Scientist: The target is an ESAT-6-like protein from Thermomonosporaceae: MAPQSAVDRAAMAQAAQDIEQSANAIRGMQNQLASAKDQLRSHWEGDASMAFEAVFNRFNEDFSRVLKALDGMHESLVQTRITYEAREEAAQQSVNRVQALLNG

The starting minibinder is: MSDEEQLEKYAKEISEDVDLAIDILENVDYDDEEDLKKGEKAADLLVDSAKNVMKYLAKFVSSESKEDLKEKIKKAKEVREKIRKRIEELIS

Folding the sequences together gives this model.
Amino acid sequence: MAPQSAVDRAAMAQAAQDIEQSANAIRGMQNQLASAKDQLRSHWEGDASMAFEAVFNRFNEDFSRVLKALDGMHESLVQTRITYEAREEAAQQSVNRVQALLNG
Amino acid sequence: MSDEEQLEKYAKEISEDVDLAIDILENVDYDDEEDLKKGEKAADLLVDSAKNVMKYLAKFVSSESKEDLKEKIKKAKEVREKIRKRIEELIS
């Protein structure tokens, strides 16, 4: 039996939610950057406009790398939960088998 | 490299890019009020982006990286303030 499995499941669910929230926020920032860049590009000339575009391009690249890392963390957590759930199921099957032997 | 080590690395790269953005904004020749207003918008976005990175990545990175980003946010706010003052001087 896994006596703290409810706490472990709650902690894993919270971690997955935190990662999803951060990834969604960063995707939102990429969308805001793309929108701002498109709006300014149609009327944009000069050195300040070039600096602004450079800032947007660099942040967009950085955010894409962060998103890849967050996706990797989320996938690892999903695999851990699947493994934990399989171990929980196997443990319950072992308990059920012992129970059947004692009753039978 | 673990995903946590990658996030730490990328947080450092974002911090370095904030420094580069500050340098760009400080060294652009602002020819008129419109250039200054565009610079202010870029500085606003820089500050907002850096603050959001802090807010959403802080739980995944070291205290050292968090303190470094706080310093960069402060510097970005200073650049934004300098641009705002130049705009005020032009319209006064």

Where do they meet?

Colleague: Two binder helices cover a largely hydrophobic face of the target's helices, from Met73 past Phe59 to Trp44 in a loop. All structures and binding effects here come from computation, not measurement.

Scientist: The start is our first reference. What about E13F? Binder Glu13 forms a salt bridge with target Arg65, near like-charged Asp62.

Colleague: Predicted binding is reduced. Phe13 rests against target Asp62, which probably cannot repay the lost salt bridge.

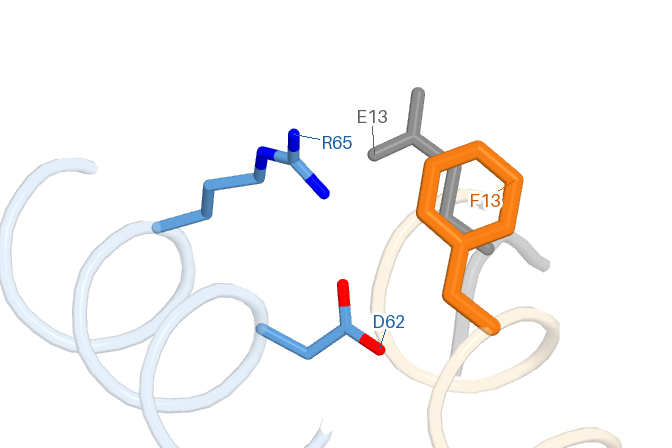
E13F beside target Asp62 and Arg65, with the old side chain gray, the new one orange and target residues blue. In every panel, a dashed line is a polar contact in that particular model; the text counts only contacts that most of the models share.

Scientist: And I14M with V53G? Both original residues contact target Phe63, and Ile14 also meets target Asp62.

Colleague: They are predicted to impair binding. No reliable pose emerges, but glycine may weaken both the packing and the second helix.

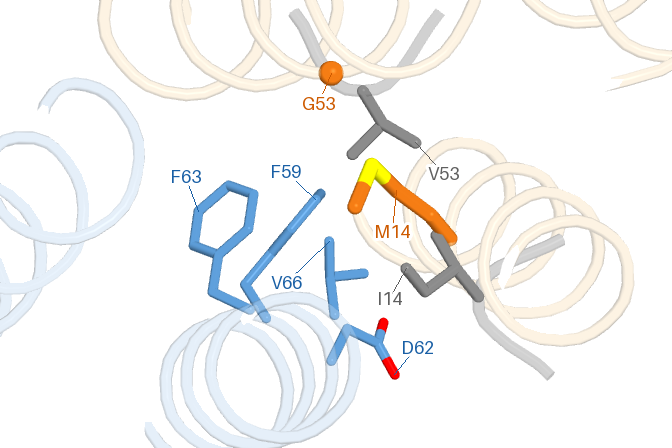
I14M and V53G near target Phe59, Asp62, Phe63 and Val66.

Scientist: D29K with F60I? Binder Asp29, in a loop, has no lasting contact, while Phe60 nestles against target Ile19, Leu70 and Met73.

Colleague: Predicted binding is greatly reduced, and the placement is uncertain. Isoleucine may underfill the ring's space, though the charge reversal could also matter.

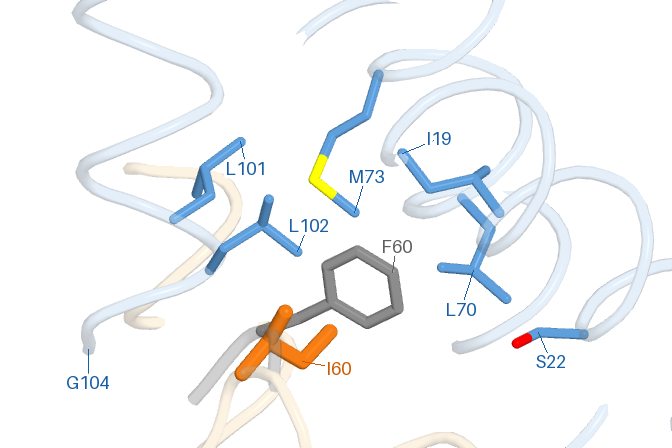
F60I near target Ile19, Leu70 and Met73.

Scientist: L7R with Y10F? Binder Leu7 covers target Val66, Ala69, Leu70 and Met73; binder Tyr10 meets target Arg65 and Val66.

Colleague: This candidate is predicted to impair binding severely. Its pose is unresolved; burying a charge is a plausible cause, although the tyrosine hydroxyl disappears too.

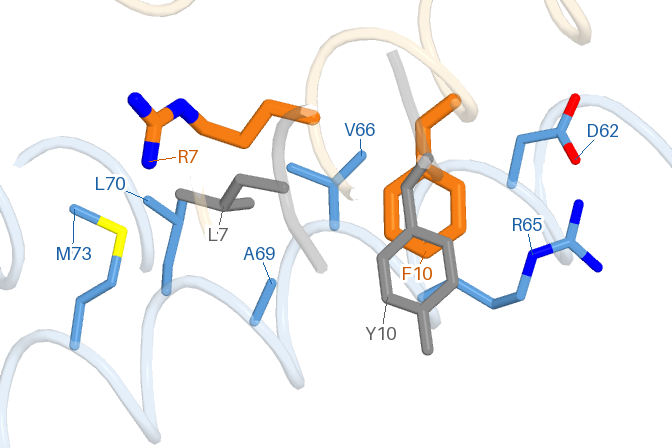
L7R and Y10F near target Arg65, Val66 and Leu70.

Scientist: K38Q with K41E, on the second helix? Lys38 leans on target Trp44, and binder Lys41 has no steady partner.

Colleague: Predicted binding is reduced. Without a dependable pose, contacts cannot explain why.

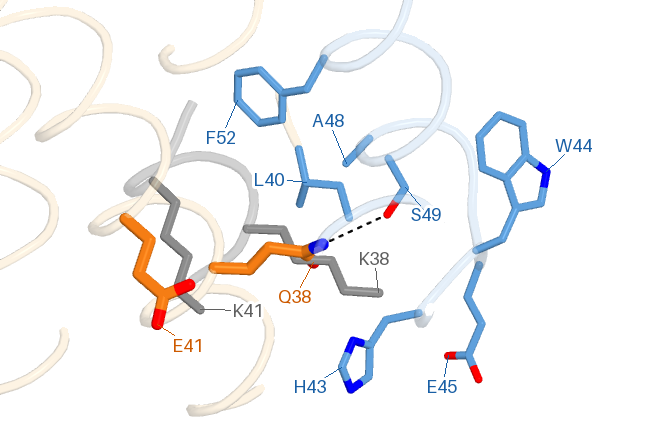
K38Q and K41E near target Leu40, His43 and Trp44.

Scientist: E4M with D17E? Binder Glu4 touches target Met73; binder Asp17 pairs with target Arg58 beside Phe59 and Asp62.

Colleague: Predicted binding is essentially unchanged. Both keep their neighbours, and the salt bridge is lost, perhaps offset by binder Ile14 reaching target Phe59.

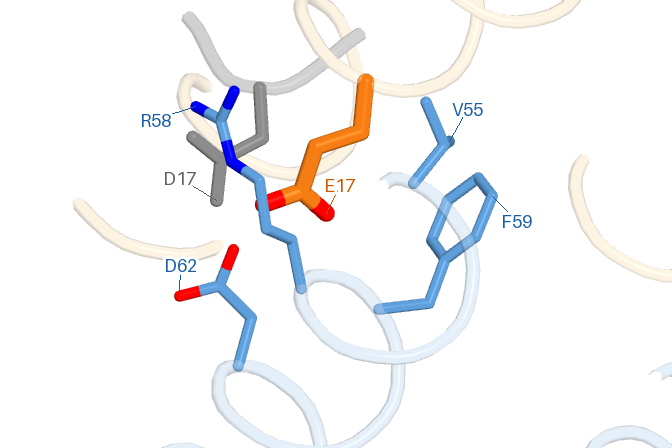
D17E near target Arg58, Phe59 and Asp62.

Scientist: What about K38M alone, replacing the lysine against target Trp44?

Colleague: Predicted binding is greatly improved, making this the reference. Met38 contacts target Leu40 and His43 as well as Trp44. A long, uncharged side chain probably suits this largely nonpolar patch.

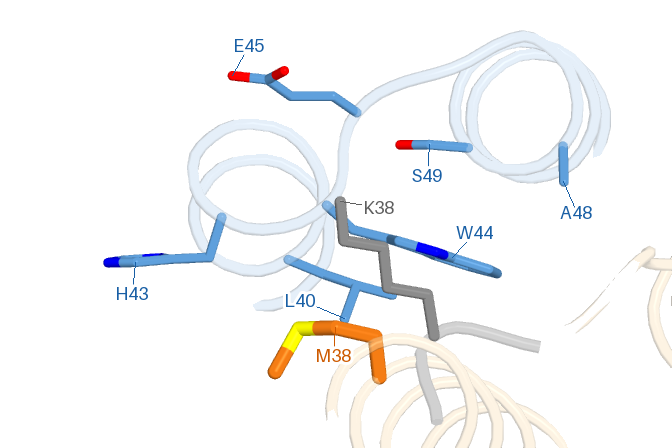
K38M near target Leu40, His43 and Trp44.

Scientist: L20I with D35N? Binder Leu20 meets target Val55 and Arg58, while binder Asp35 grazes target Trp44.

Colleague: Predicted binding stays about level, so the reference stands. Ile20 keeps only target Val55, which binder Ile24 loses, and Asn35 remains marginal. These contacts seem tolerant of small changes.

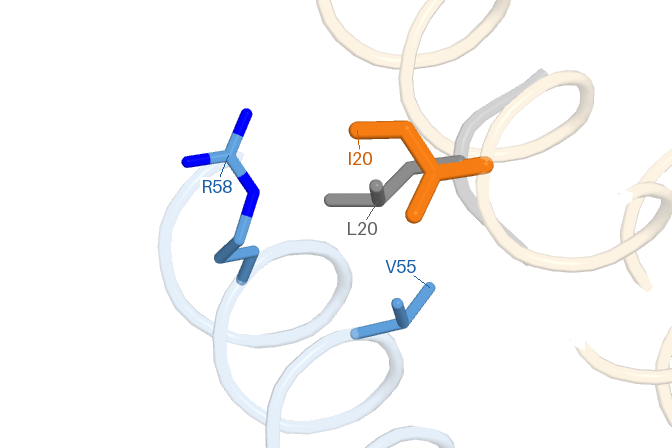
L20I beside target Val55 and Arg58.

Scientist: M38V with A42S? Met38 spans target Leu40, His43 and Trp44, and binder Ala42 sits against target Phe52.

Colleague: The pair is predicted to impair binding. Val38 misses target Leu40, while Ser42 still meets target Phe52. Shorter reach or a hydroxyl against the ring could be responsible.

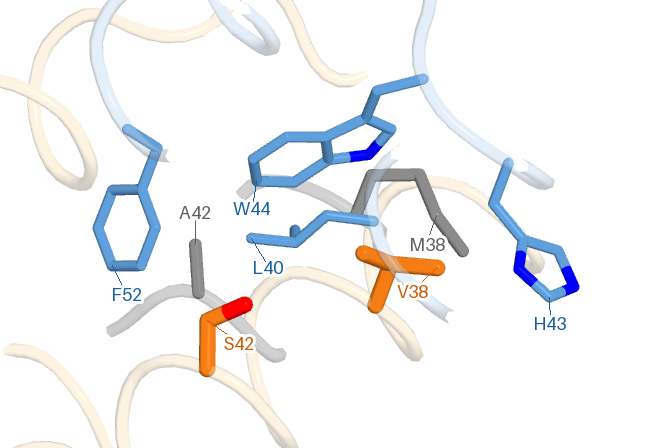
M38V and A42S near target Leu40, Trp44 and Phe52.

Scientist: D3A with L45I? Binder Asp3 touches target Gly72 and hydrogen-bonds to Met73's backbone; binder Leu45 contacts target Leu33, Ala36 and Phe56.

Colleague: Predicted binding is roughly unchanged. Ala3 retains target Met73 without the hydrogen bond, and Ile45 trades target Leu33 for Leu40, possibly an even exchange.

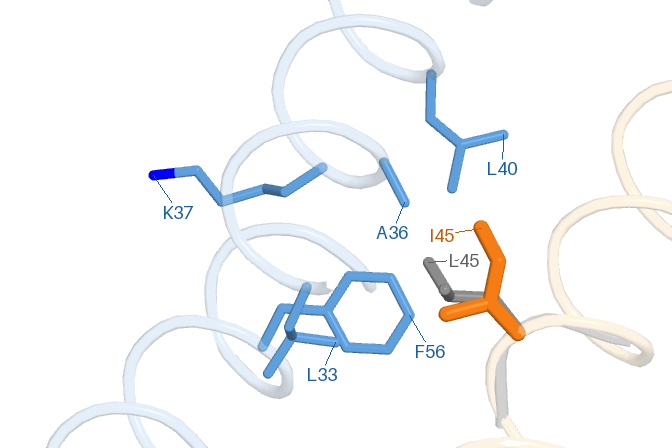
L45I near target Leu33, Ala36, Leu40 and Phe56.

Scientist: Y10W, where the tyrosine lies against target Arg65 and Val66?

Colleague: Predicted binding is sharply reduced. Trp10 keeps both partners, but binder Leu7 loses target Val66 and binder Leu45 loses target Ala36. The bigger ring may disturb how the helices sit.

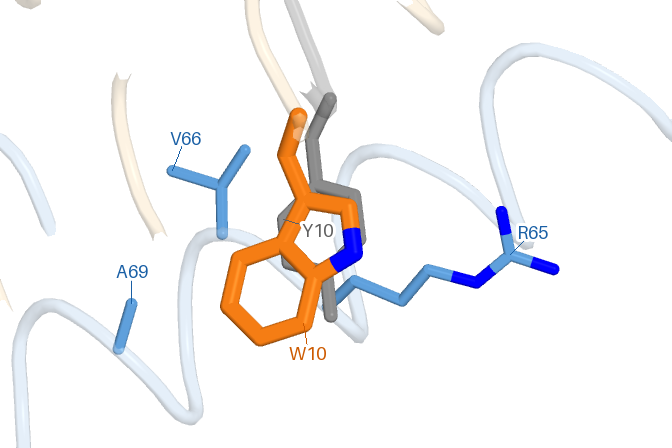
Y10W near target Arg65, Val66 and Ala69.

Scientist: E13Q with M38N? Glu13 pairs with target Arg65, and Met38 covers target Leu40, His43 and Trp44.

Colleague: Together they are predicted to impair binding. Gln13 only brushes target Asp62 and Arg65, and Asn38 retains just target Trp44. Lost nonpolar coverage is a likely contributor.

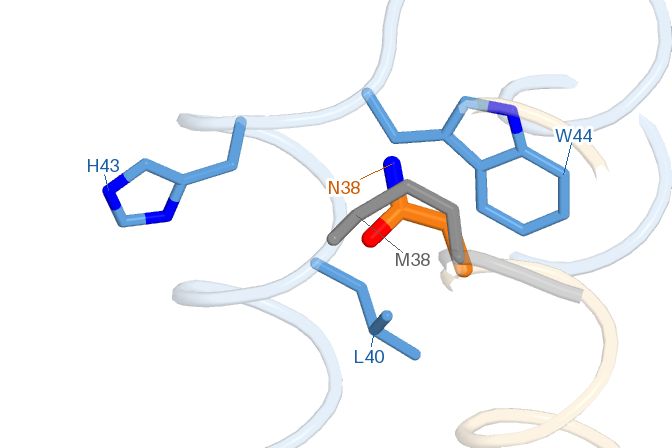
M38N near target Leu40, His43 and Trp44.

Scientist: N52I, where the asparagine touches target Met29?

Colleague: Predicted binding hardly moves. Ile52 adds target Ala25 and Ile26, but binder Leu45 loses target Leu33, so gains and losses may cancel.

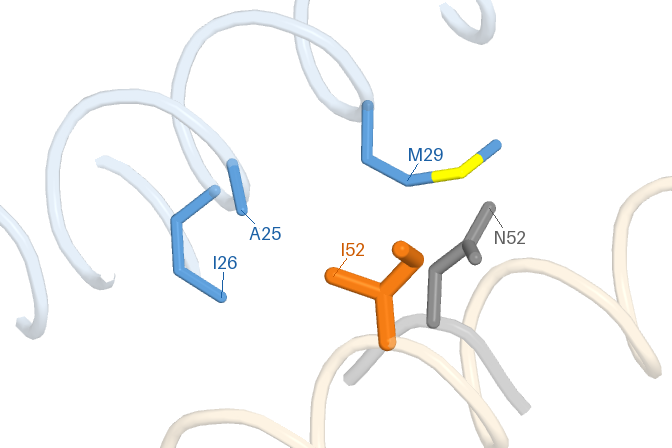
N52I near target Ala25, Ile26 and Met29.

Scientist: E13Q with K41I? Glu13 lies by target Asp62 and Arg65, and Lys41 skims target Leu40.

Colleague: Predicted binding is improved, and this candidate becomes the reference. Ile41 settles against target Leu40, Gln13 makes only glancing contacts, and binder Asp35 hydrogen-bonds to target Trp44. Nonpolar packing or less repulsion from target Asp62 may outweigh the lost salt bridge.

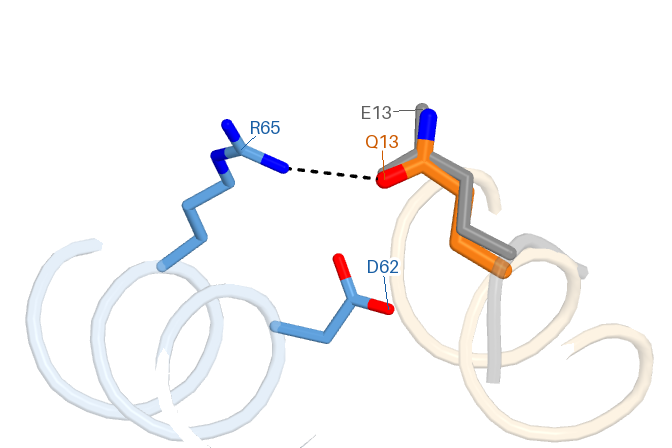
E13Q beside target Asp62 and Arg65.

Scientist: M38F with S49I? Met38 now contacts target His43 and Trp44, while Ser49 scarcely reaches target Met29 and Leu33.

Colleague: These replacements are predicted to improve binding, and both enter the reference. Phe38 adds target Leu40, which binder Ile41 gives up, and Ile49 engages target Met29, Leu33 and Phe59. Either may help by filling hydrophobic space.

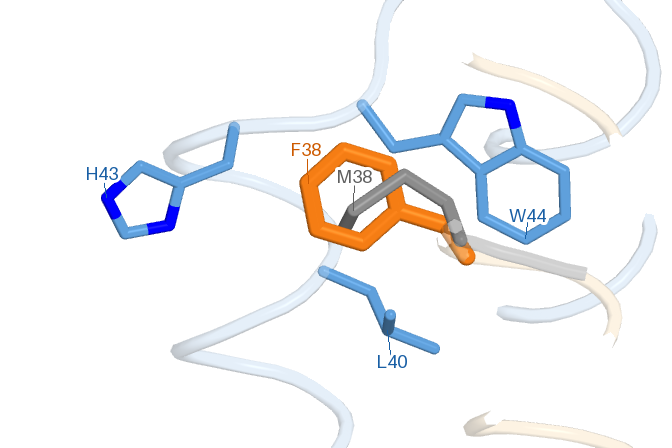
M38F near target Leu40, His43 and Trp44.

Scientist: D3Y with Y56W? Binder Asp3 now meets target Ala69 and Gly72; binder Tyr56 touches target Ser22 and Ala25, with a backbone hydrogen bond to the serine.

Colleague: Predicted binding is about the same, and the reference stays. The pose differs, however: Tyr3 meets target Ala48, and Trp56 has no stable partner, so this says little about their fit in the earlier arrangement.

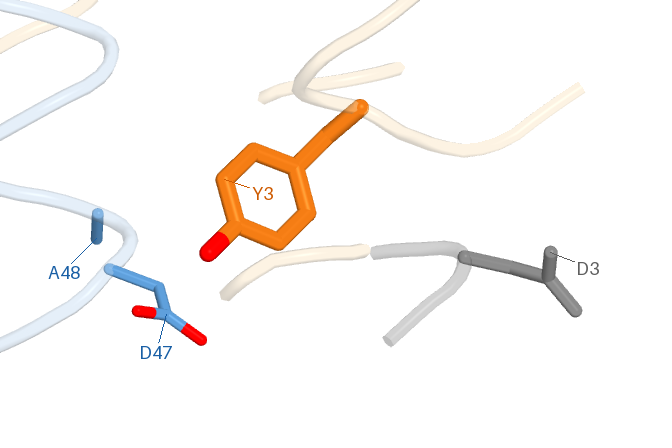
D3Y near target Asp47 and Ala48, with the old binder overlaid on the new pose.

Scientist: Q13S, where the glutamine just grazes target Asp62?

Colleague: It leaves predicted binding effectively unchanged. Ser13 hydrogen-bonds to that aspartate, perhaps merely replacing a bond to water.

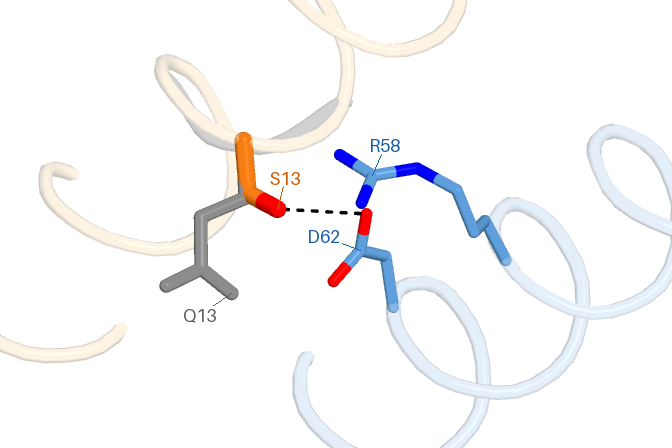
Q13S near target Arg58 and Asp62.

Scientist: F38K with I49S? Phe38 covers target Leu40, His43 and Trp44; Ile49 meets target Met29, Leu33 and Phe59.

Colleague: Predicted binding is greatly reduced. Lys38 hydrogen-bonds to target His43's backbone but loses Leu40, and Ser49 makes only faint contacts. The polar bond apparently cannot replace the hydrophobic packing.

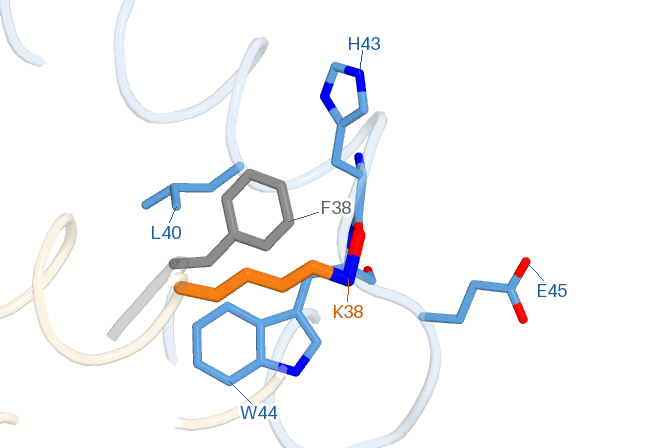
F38K near target Leu40, His43, Trp44 and Glu45.

Scientist: Which candidate is best overall?

Colleague: The one carrying E13Q, K38F, K41I and S49I, with a confidently modelled interface and predicted binding greatly improved over the start: MSDEEQLEKYAKQISEDVDLAIDILENVDYDDEEDLKFGEIAADLLVDIAKNVMKYLAKFVSSESKEDLKEKIKKAKEVREKIRKRIEELIS

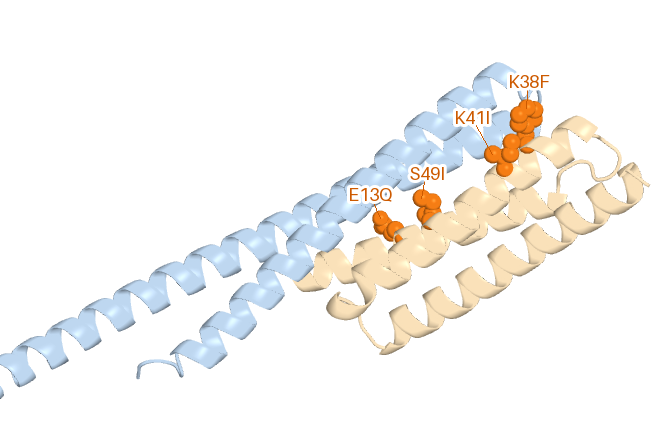
The final complex, with the target pale blue, the binder pale orange and side chains that differ from the start as orange spheres.

Scientist: What does this target want from a binder?

Colleague: The predictions favor a large nonpolar side chain at binder position 38, spanning target Leu40, His43 and Trp44. Methionine shows this alone; phenylalanine there, isoleucine at 41 and 49, and glutamine at 13 are supported only in pairs. They also favor keeping binder Leu7, Ile14, Val53 and Phe60 on the hydrophobic face, again on paired evidence, and tyrosine over tryptophan at 10.

They argue against short or polar residues at 38, phenylalanine at 13 and, tentatively, charge at 7. An added hydrogen bond at 13 or extra contact at 52 brings no clear predicted gain.